Designing a minibinder for a HicB family antitoxin

The target is the toxin-antitoxin system HicB family antitoxin from Chromatium okenii.

Target sequence: MNTMIYRGYTAHVEYDERDQILFGRVLGIKAIIGFHGETVAELRQDFENAIDFMIEDCHKNGKNPEQPVDGKIMLDVPPEVHGAVLVAVQTAGTSLNQWAAKEPLIYLMFSTLPF

Starting binder: SLPPFITIRRKGATKEEDKELAKAIKKAAKKLNHRVYVNAKAAGRVTVNMMQNDEVIEAIFDAAEELGYGALVEIPGDGEITVIMRNEKAFLA

Predicted starting complex, target first:
């Protein structure tokens, strides 16, 4: 299981061969919060800093930080894309969490998928 | 008003060059009175977490392009994510 947890937020972590780095995305919120590092220690520090930044910014603006739902990735894609994504995930044996973007396909190629 | 995420890449860029880009990004955001969190810890990869602001995103794209980097922003919307890319050859290299 490739996750990190900090202050109630769970993130998914992957390795990116292109840059030979670790990267992650926070799960279960609509905001897009990412982080990366060359080592596990750097990756964790960046994750914690990104979460602290989001929480601090919410407090400065008199807002409550977004609370995660179930840890599921919520995708809202056109029906024709949704079916294709599910079939591709099942065929490739990857998790839906690794399919973080909808169109254009370019984001999927360099962020989460081996294309 | 949901936070976007920006990834900026140039294959072969040094950490010193990334720090130059990070300074340019922070300067552009400061001129617009907008807080950013910039990570330049991995050579050739710079990321930005921030609250949504189209003017700041455009300024970040301009700074990245001036220094030869490719850039991509992920913008959460009403049940969807908008992805915008600049200098895609450099970003995808």
């Amino acid at each position: 299981m490739n996750t990190m947890i900090y202050r109630g937020y769970t993130a998914h972590v992957e390795y990116d061969e292109r840059d030979q780095i670790l990267f992650g995305r926070v799960l279960g919120i609509k905001a897009i919060i990412g982080f990366h590092g060359e080592t596990v220690a750097e990756l964790r520090q960046d994750f914690e800093n990104a979460i602290d930044f989001m929480i601090e910014d919410c407090h400065k603006n008199g807002k409550n930080p977004e609370q995660p739902v179930d840890g599921k990735i919520m995708l809202d894609v056109p029906p024709e894309v949704h079916g294709a994504v599910l079939v591709a995930v099942q065929t490739a044996g990857t998790s839906l969490n690794q399919w973080a973007a909808k169109e254009p396909l370019i984001y999927l190629m360099f962020s989460t998928l081996p294309f | 008003s949901l936070p976007p995420f920006i990834t900026i890449r140039r294959k072969g860029a040094t950490k010193e060059e990334d720090k130059e880009l990070a300074k340019a990004i922070k300067k552009a955001a400061k001129k617009l009175n907008h807080r950013v969190y910039v990570n330049a810890k991995a050579a050739g990869r710079v990321t930005v977490n921030m609250m949504q602001n189209d003017e700041v995103i455009e300024a970040i794209f301009d700074a990245a392009e001036e220094l030869g980097y490719g850039a991509l922003v992920e913008i959460p919307g009403d049940g969807e994510i908008t992805v915008i890319m600049r200098n895609e050859k450099a970003f995808l290299a």

Every structure and outcome here is a computer model's prediction, not a laboratory measurement.

1. What do L72Y and E74K do to the starting binder? Predicted affinity falls sharply. Both sit in the binder's fourth strand, where Leu72 has no steady contact and Glu74 forms a salt bridge with target Arg25 and touches Ile32. Lysine could repel that arginine, but the candidate has no reliable pose, and neither substitution can be singled out.

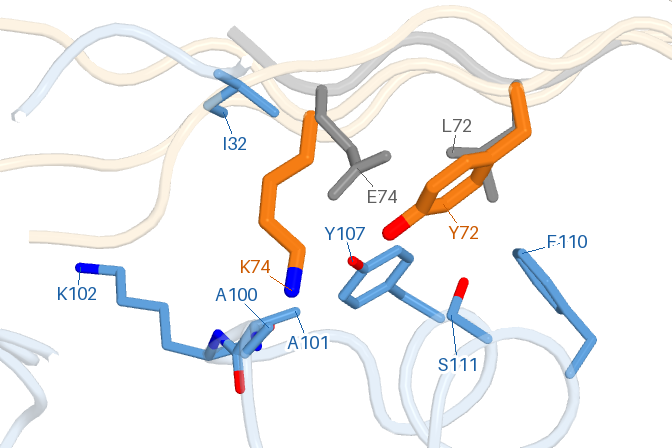
E74K and L72Y laid onto the earlier pose near target Ile32, Tyr107 and Phe110, with old side chains gray, new ones orange and target residues blue. Each close-up shows one of several predicted models, with close polar atoms joined by dashes; the text goes by what most predictions agree on, which may be fewer bonds.

2. How does L72I fare alone? It ranks far lower than the start. Neither side chain holds a target contact, yet the pose shifts, and binder Asn39 and Arg45 lose interactions with target His36. Isoleucine's branching near the backbone may alter the binder's own packing.

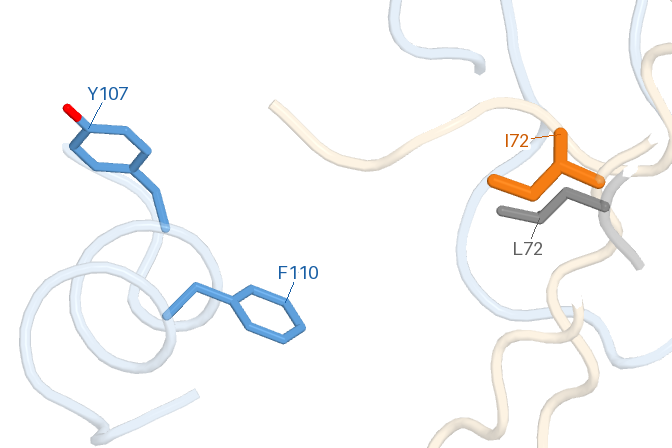
L72I with target Tyr107 and Phe110.

3. What about S1N with F5V? Predicted affinity is much lower, and no dependable pose emerges. Binder Ser1 only grazes target Lys63, whereas Phe5, in the first strand, rests against target Arg25, Ile32 and Gly34. Losing that broad ring is the likelier cause, though it is not tested separately.

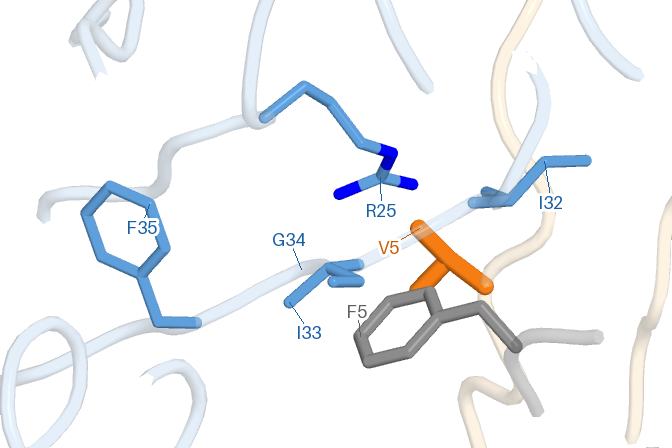
F5V laid onto the earlier pose near target Arg25, Ile32 and Gly34.

4. What happens with E74L? The candidate ranks far lower, again without a trustworthy pose. Leucine cannot reproduce the salt bridge from binder Glu74 to target Arg25, though with no settled structure the cause remains uncertain.

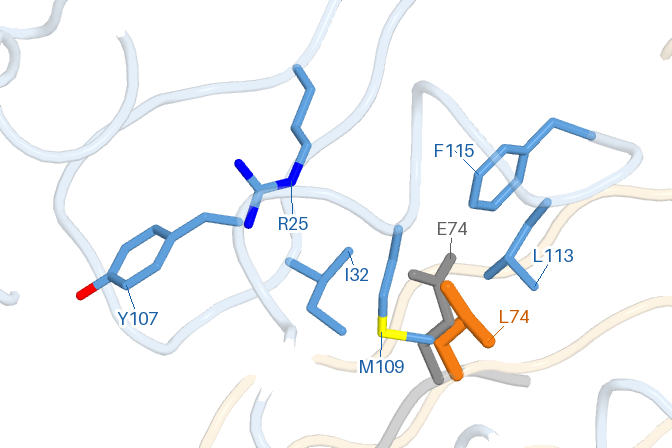
E74L with target Arg25, Ile32 and Tyr107.

5. And E74H together with I81L? Predicted affinity rises, and this candidate becomes the current lead. The pose shifts, and neither new residue holds a steady contact: position 74 gives up target Arg25 and Ile32, and position 81, in the fifth strand, also leaves Ile32. The contacts do not explain the gain, but the salt bridge is evidently dispensable in this combination.

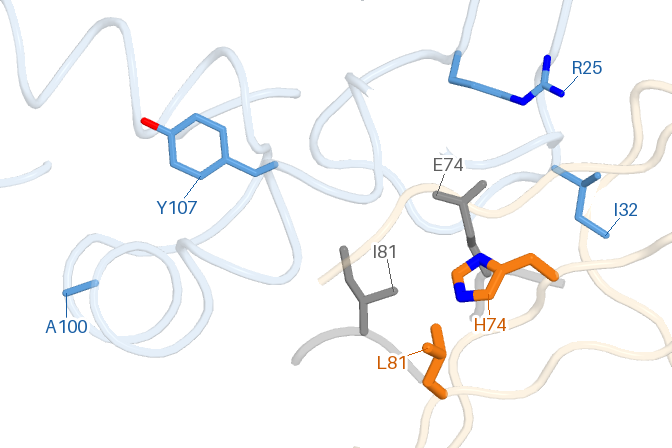
E74H and I81L with target Arg25 and Ile32.

6. Does A93D, at the binder's C-terminus, matter? It ranks lower than the current lead. Binder Ala93 just brushes target Arg18, and aspartate forms no lasting contact despite its opposite charge. The interface offers no clear reason for the drop.

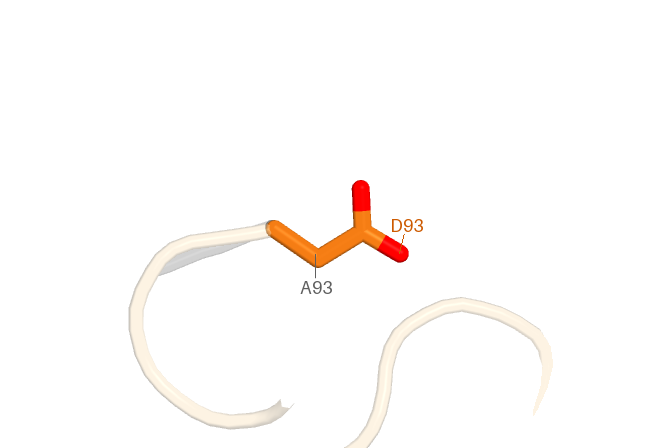
A93D, with the old binder laid onto the new pose and no target residue close enough to draw.

7. What comes of P3F in the N-terminal loop? Predicted affinity is higher, so it joins E74H and I81L in the current lead. Binder Pro3 lies against target Arg25, Val26 and Leu27. Phenylalanine instead settles among target Ala31, Ile33, Phe53, Met54 and Cys58, while its backbone hydrogen-bonds to that of Ile32. Burying a large ring in this hydrophobic patch plausibly drives the gain. Binder Asn39 also regains its hydrogen bond to target His36.

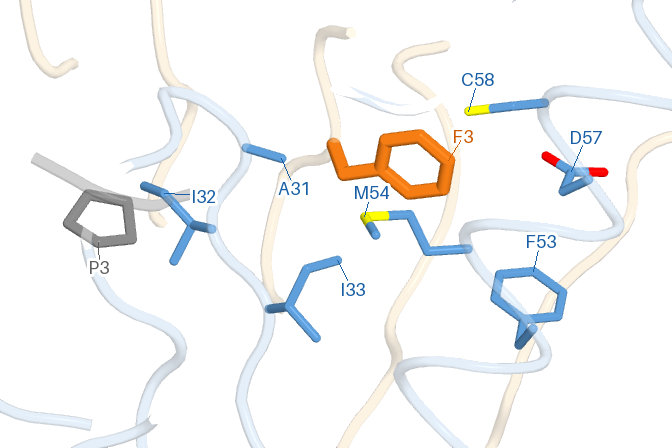
P3F, with the old binder laid onto the new pose, near target Ala31, Ile33, Phe53, Met54 and Cys58.

8. How do M51N and L72E compare? Predicted affinity is about the same, so the current lead stays. In its loop, binder Met51 lies along target Asp57, Cys58 and Asn61; asparagine trades this packing for a hydrogen bond to Asp57. Binder Glu72 loses leucine's contact with target Leu113, and neighbors let go of target Phe115. The new bond may offset these losses, or they may matter little.

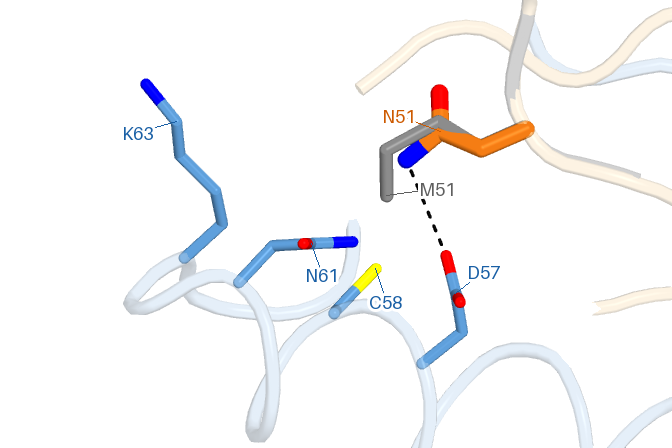
M51N with target Asp57, Cys58 and Asn61.

9. What follows from F3M with P76G? The candidate ranks lower. Binder Met3 leaves the hydrophobic patch and the backbone bond for target Arg25, Leu27 and Phe110, while Gly76, in the fourth strand, loses proline's packing against target Lys30 and Ile32. The pose moves, breaking the salt bridge from binder Lys15 to target Glu38. Either the lost ring or glycine's flexibility could be responsible.

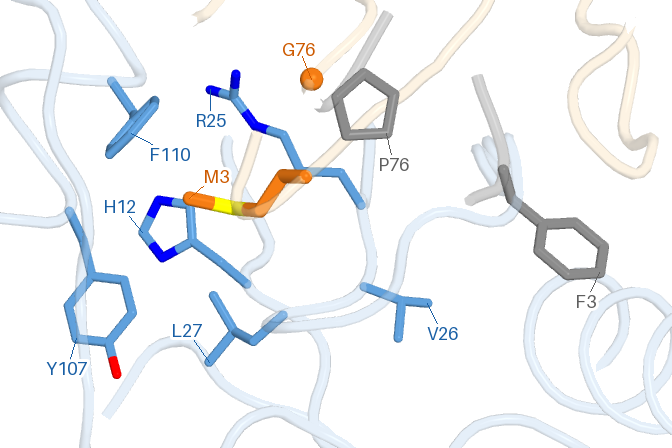
F3M and P76G, with the old binder laid onto the new pose, near target Arg25, Leu27 and Phe110.

10. Does F5Y make a difference? The ranking is essentially unchanged, and the lead keeps Phe5. Tyrosine preserves the packing against target Ile32, Gly34 and Phe115 and adds a hydrogen bond to the backbone of Phe35. That bond may only repay the cost of taking a hydroxyl out of water.

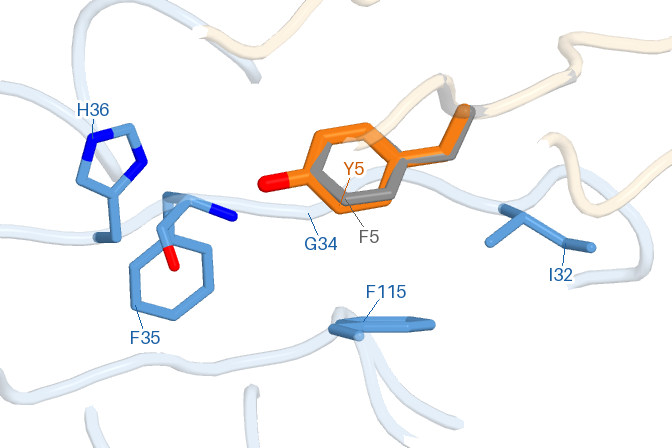
F5Y with target Ile32, Gly34, Phe35 and Phe115.

11. What is the effect of K11Q? Predicted affinity holds level, and the substitution is not kept. Binder Lys11, in a loop, scarcely reaches target Arg18, and glutamine has no steady partner. The charge is probably too peripheral to count.

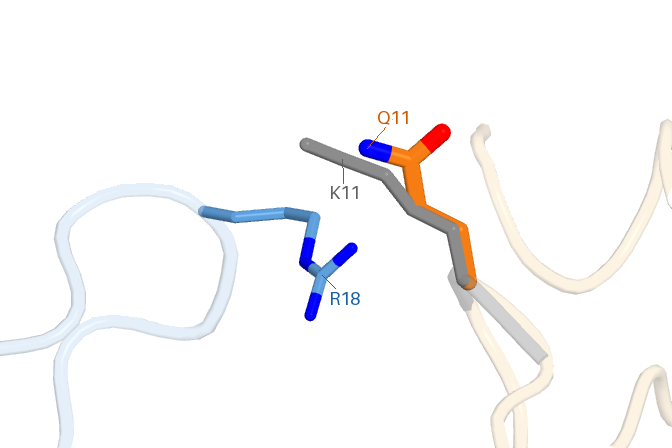
K11Q with target Arg18.

12. Where does F3V with R45K land? It ranks lower than the current lead. Binder Val3 keeps the backbone bond to target Ile32 but packs against only Ala31. In the third strand, binder Lys45 retains arginine's salt bridges to target Asp16 and Asp19 but loses touch with His36. The underfilled hydrophobic patch seems the larger loss, although the substitutions are not separated.

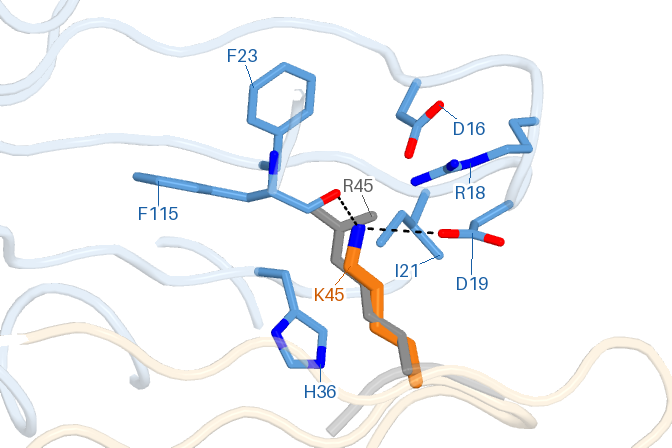
R45K with target Asp16, Asp19, Ile21 and His36.

13. What does N49H do in that same strand? Predicted affinity falls. Histidine keeps asparagine's hydrogen bond to the backbone of target Gly34 and its packing on Ile33 and Phe53, and also reaches Ala50. However, binder Thr47 loses its hydrogen bond to target His36, and binder Phe3 slips off target Ile33, suggesting that the larger ring crowds the interface.

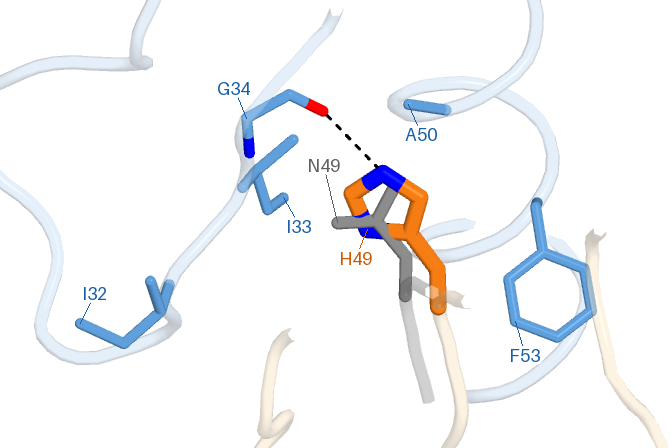
N49H with target Ile33, Gly34, Ala50 and Phe53.

14. How about L72M? It ranks about even with the current lead, which retains Leu72. Methionine keeps the contact with target Leu113 and extends to Phe115. Extra hydrophobic contact with the target's tail appears to add little.

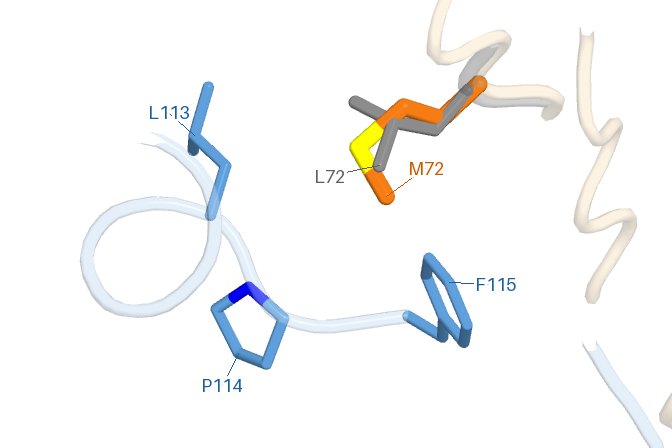
L72M with target Leu113, Pro114 and Phe115.

15. Does P4A change anything? Predicted affinity stays much the same, so the lead keeps Pro4. Either residue in this binder loop only skims target Ile32. Binder Leu2 picks up target Lys30 and Ala31 as binder Phe3 sheds Ala31 and Cys58, perhaps an even exchange.

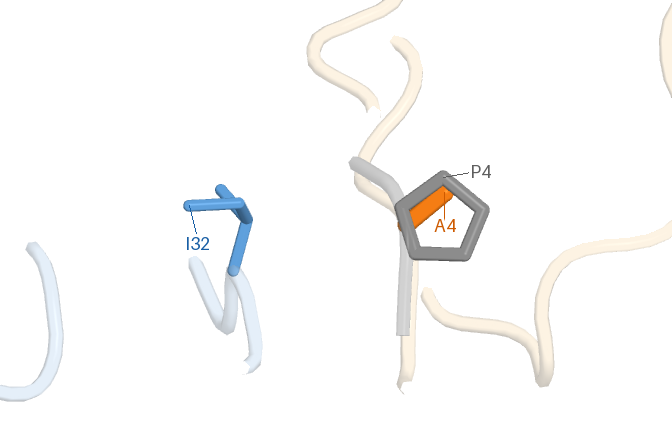
P4A with target Ile32.

16. What results from R45Y? Predicted affinity falls steeply. Tyrosine still packs against target Asp19, Ile21 and His36, but cannot supply arginine's salt bridges to Asp16 and Asp19. The pose shifts, and binder Phe3 moves from the hydrophobic patch toward target Arg25, Val26 and Leu27. A positive charge at position 45 probably helps hold the whole binder in place.

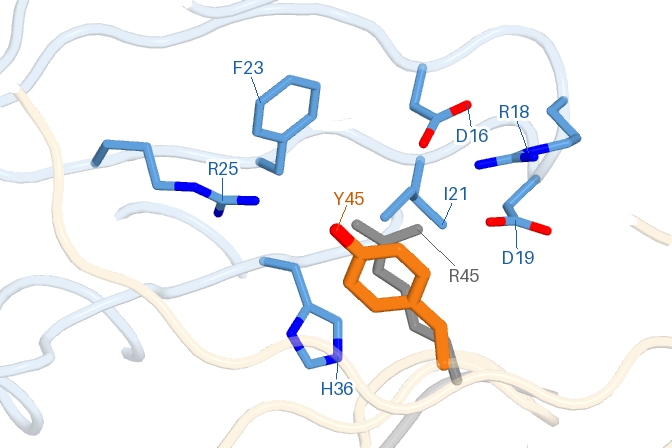
R45Y with target Asp16, Asp19, Ile21 and His36.

17. How does F5R with R35H perform? It ranks far lower. Binder Arg5 hydrogen-bonds to the backbone of target Gly34 but loses Phe115 and puts a charge beside hydrophobic Ile32. Binder His35, in a loop, still touches target Phe53 but forfeits arginine's salt bridge to Asp57. Either change could account for the fall.

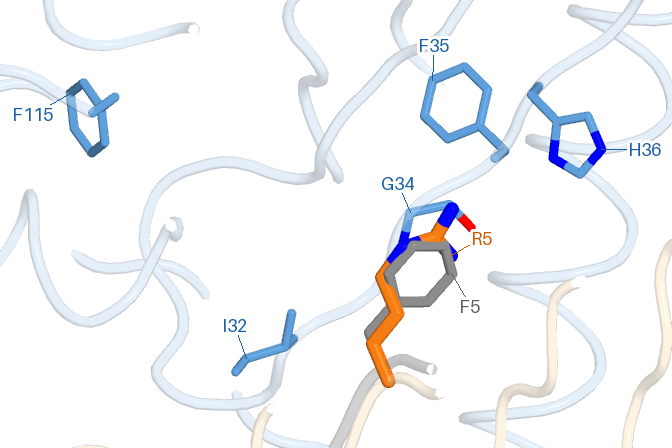
F5R with target Ile32, Gly34 and Phe115.

The best design comes from candidate 7 and carries P3F, E74H and I81L. It ranks far higher than the start, with a confidently predicted interface.

Final binder: SLFPFITIRRKGATKEEDKELAKAIKKAAKKLNHRVYVNAKAAGRVTVNMMQNDEVIEAIFDAAEELGYGALVHIPGDGELTVIMRNEKAFLA

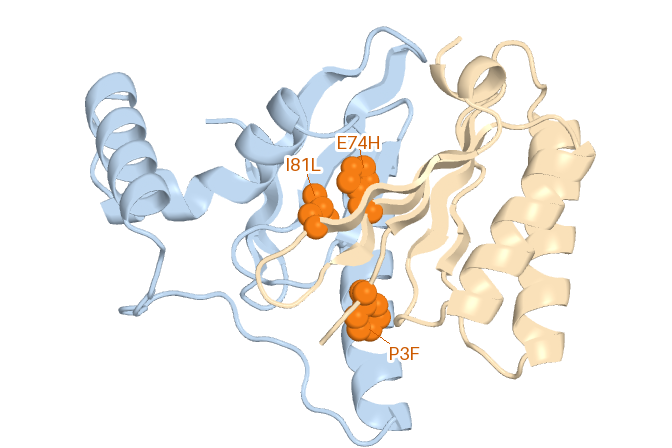
The final complex, with the target pale blue, the binder pale orange and side chains that differ from the start as orange spheres.

What does this target want from a binder? The predictions favor phenylalanine at binder position 3, filling the patch around target Ile33, Phe53 and Met54, and phenylalanine or tyrosine at position 5, over target Ile32 and Gly34. They favor a positive residue at position 45, with arginine best supported, facing target Asp16 and Asp19, and compact asparagine at 49. Histidine at 74, introduced with Leu81, ends up against target Ile32 and Phe115 and hydrogen-bonds to the backbone of Leu113.

Binder Tyr37, Asn39 and Thr47 supply hydrogen bonds around target His36, Asp46 and Asn49, but are never varied. Binder Arg35 pairs with target Asp57 and, like binder Pro76, is replaced only in a lower-ranking pair, so both are sensible to keep. Binder positions 4, 11 and 51 tolerate the changes tried, as does 72 with methionine or glutamate. The predictions disfavor Tyr45, His49 and Asp93 in the binder, along with Ile72 and Leu74 in the starting design, and paired substitutions argue against giving up the rings at positions 3 and 5.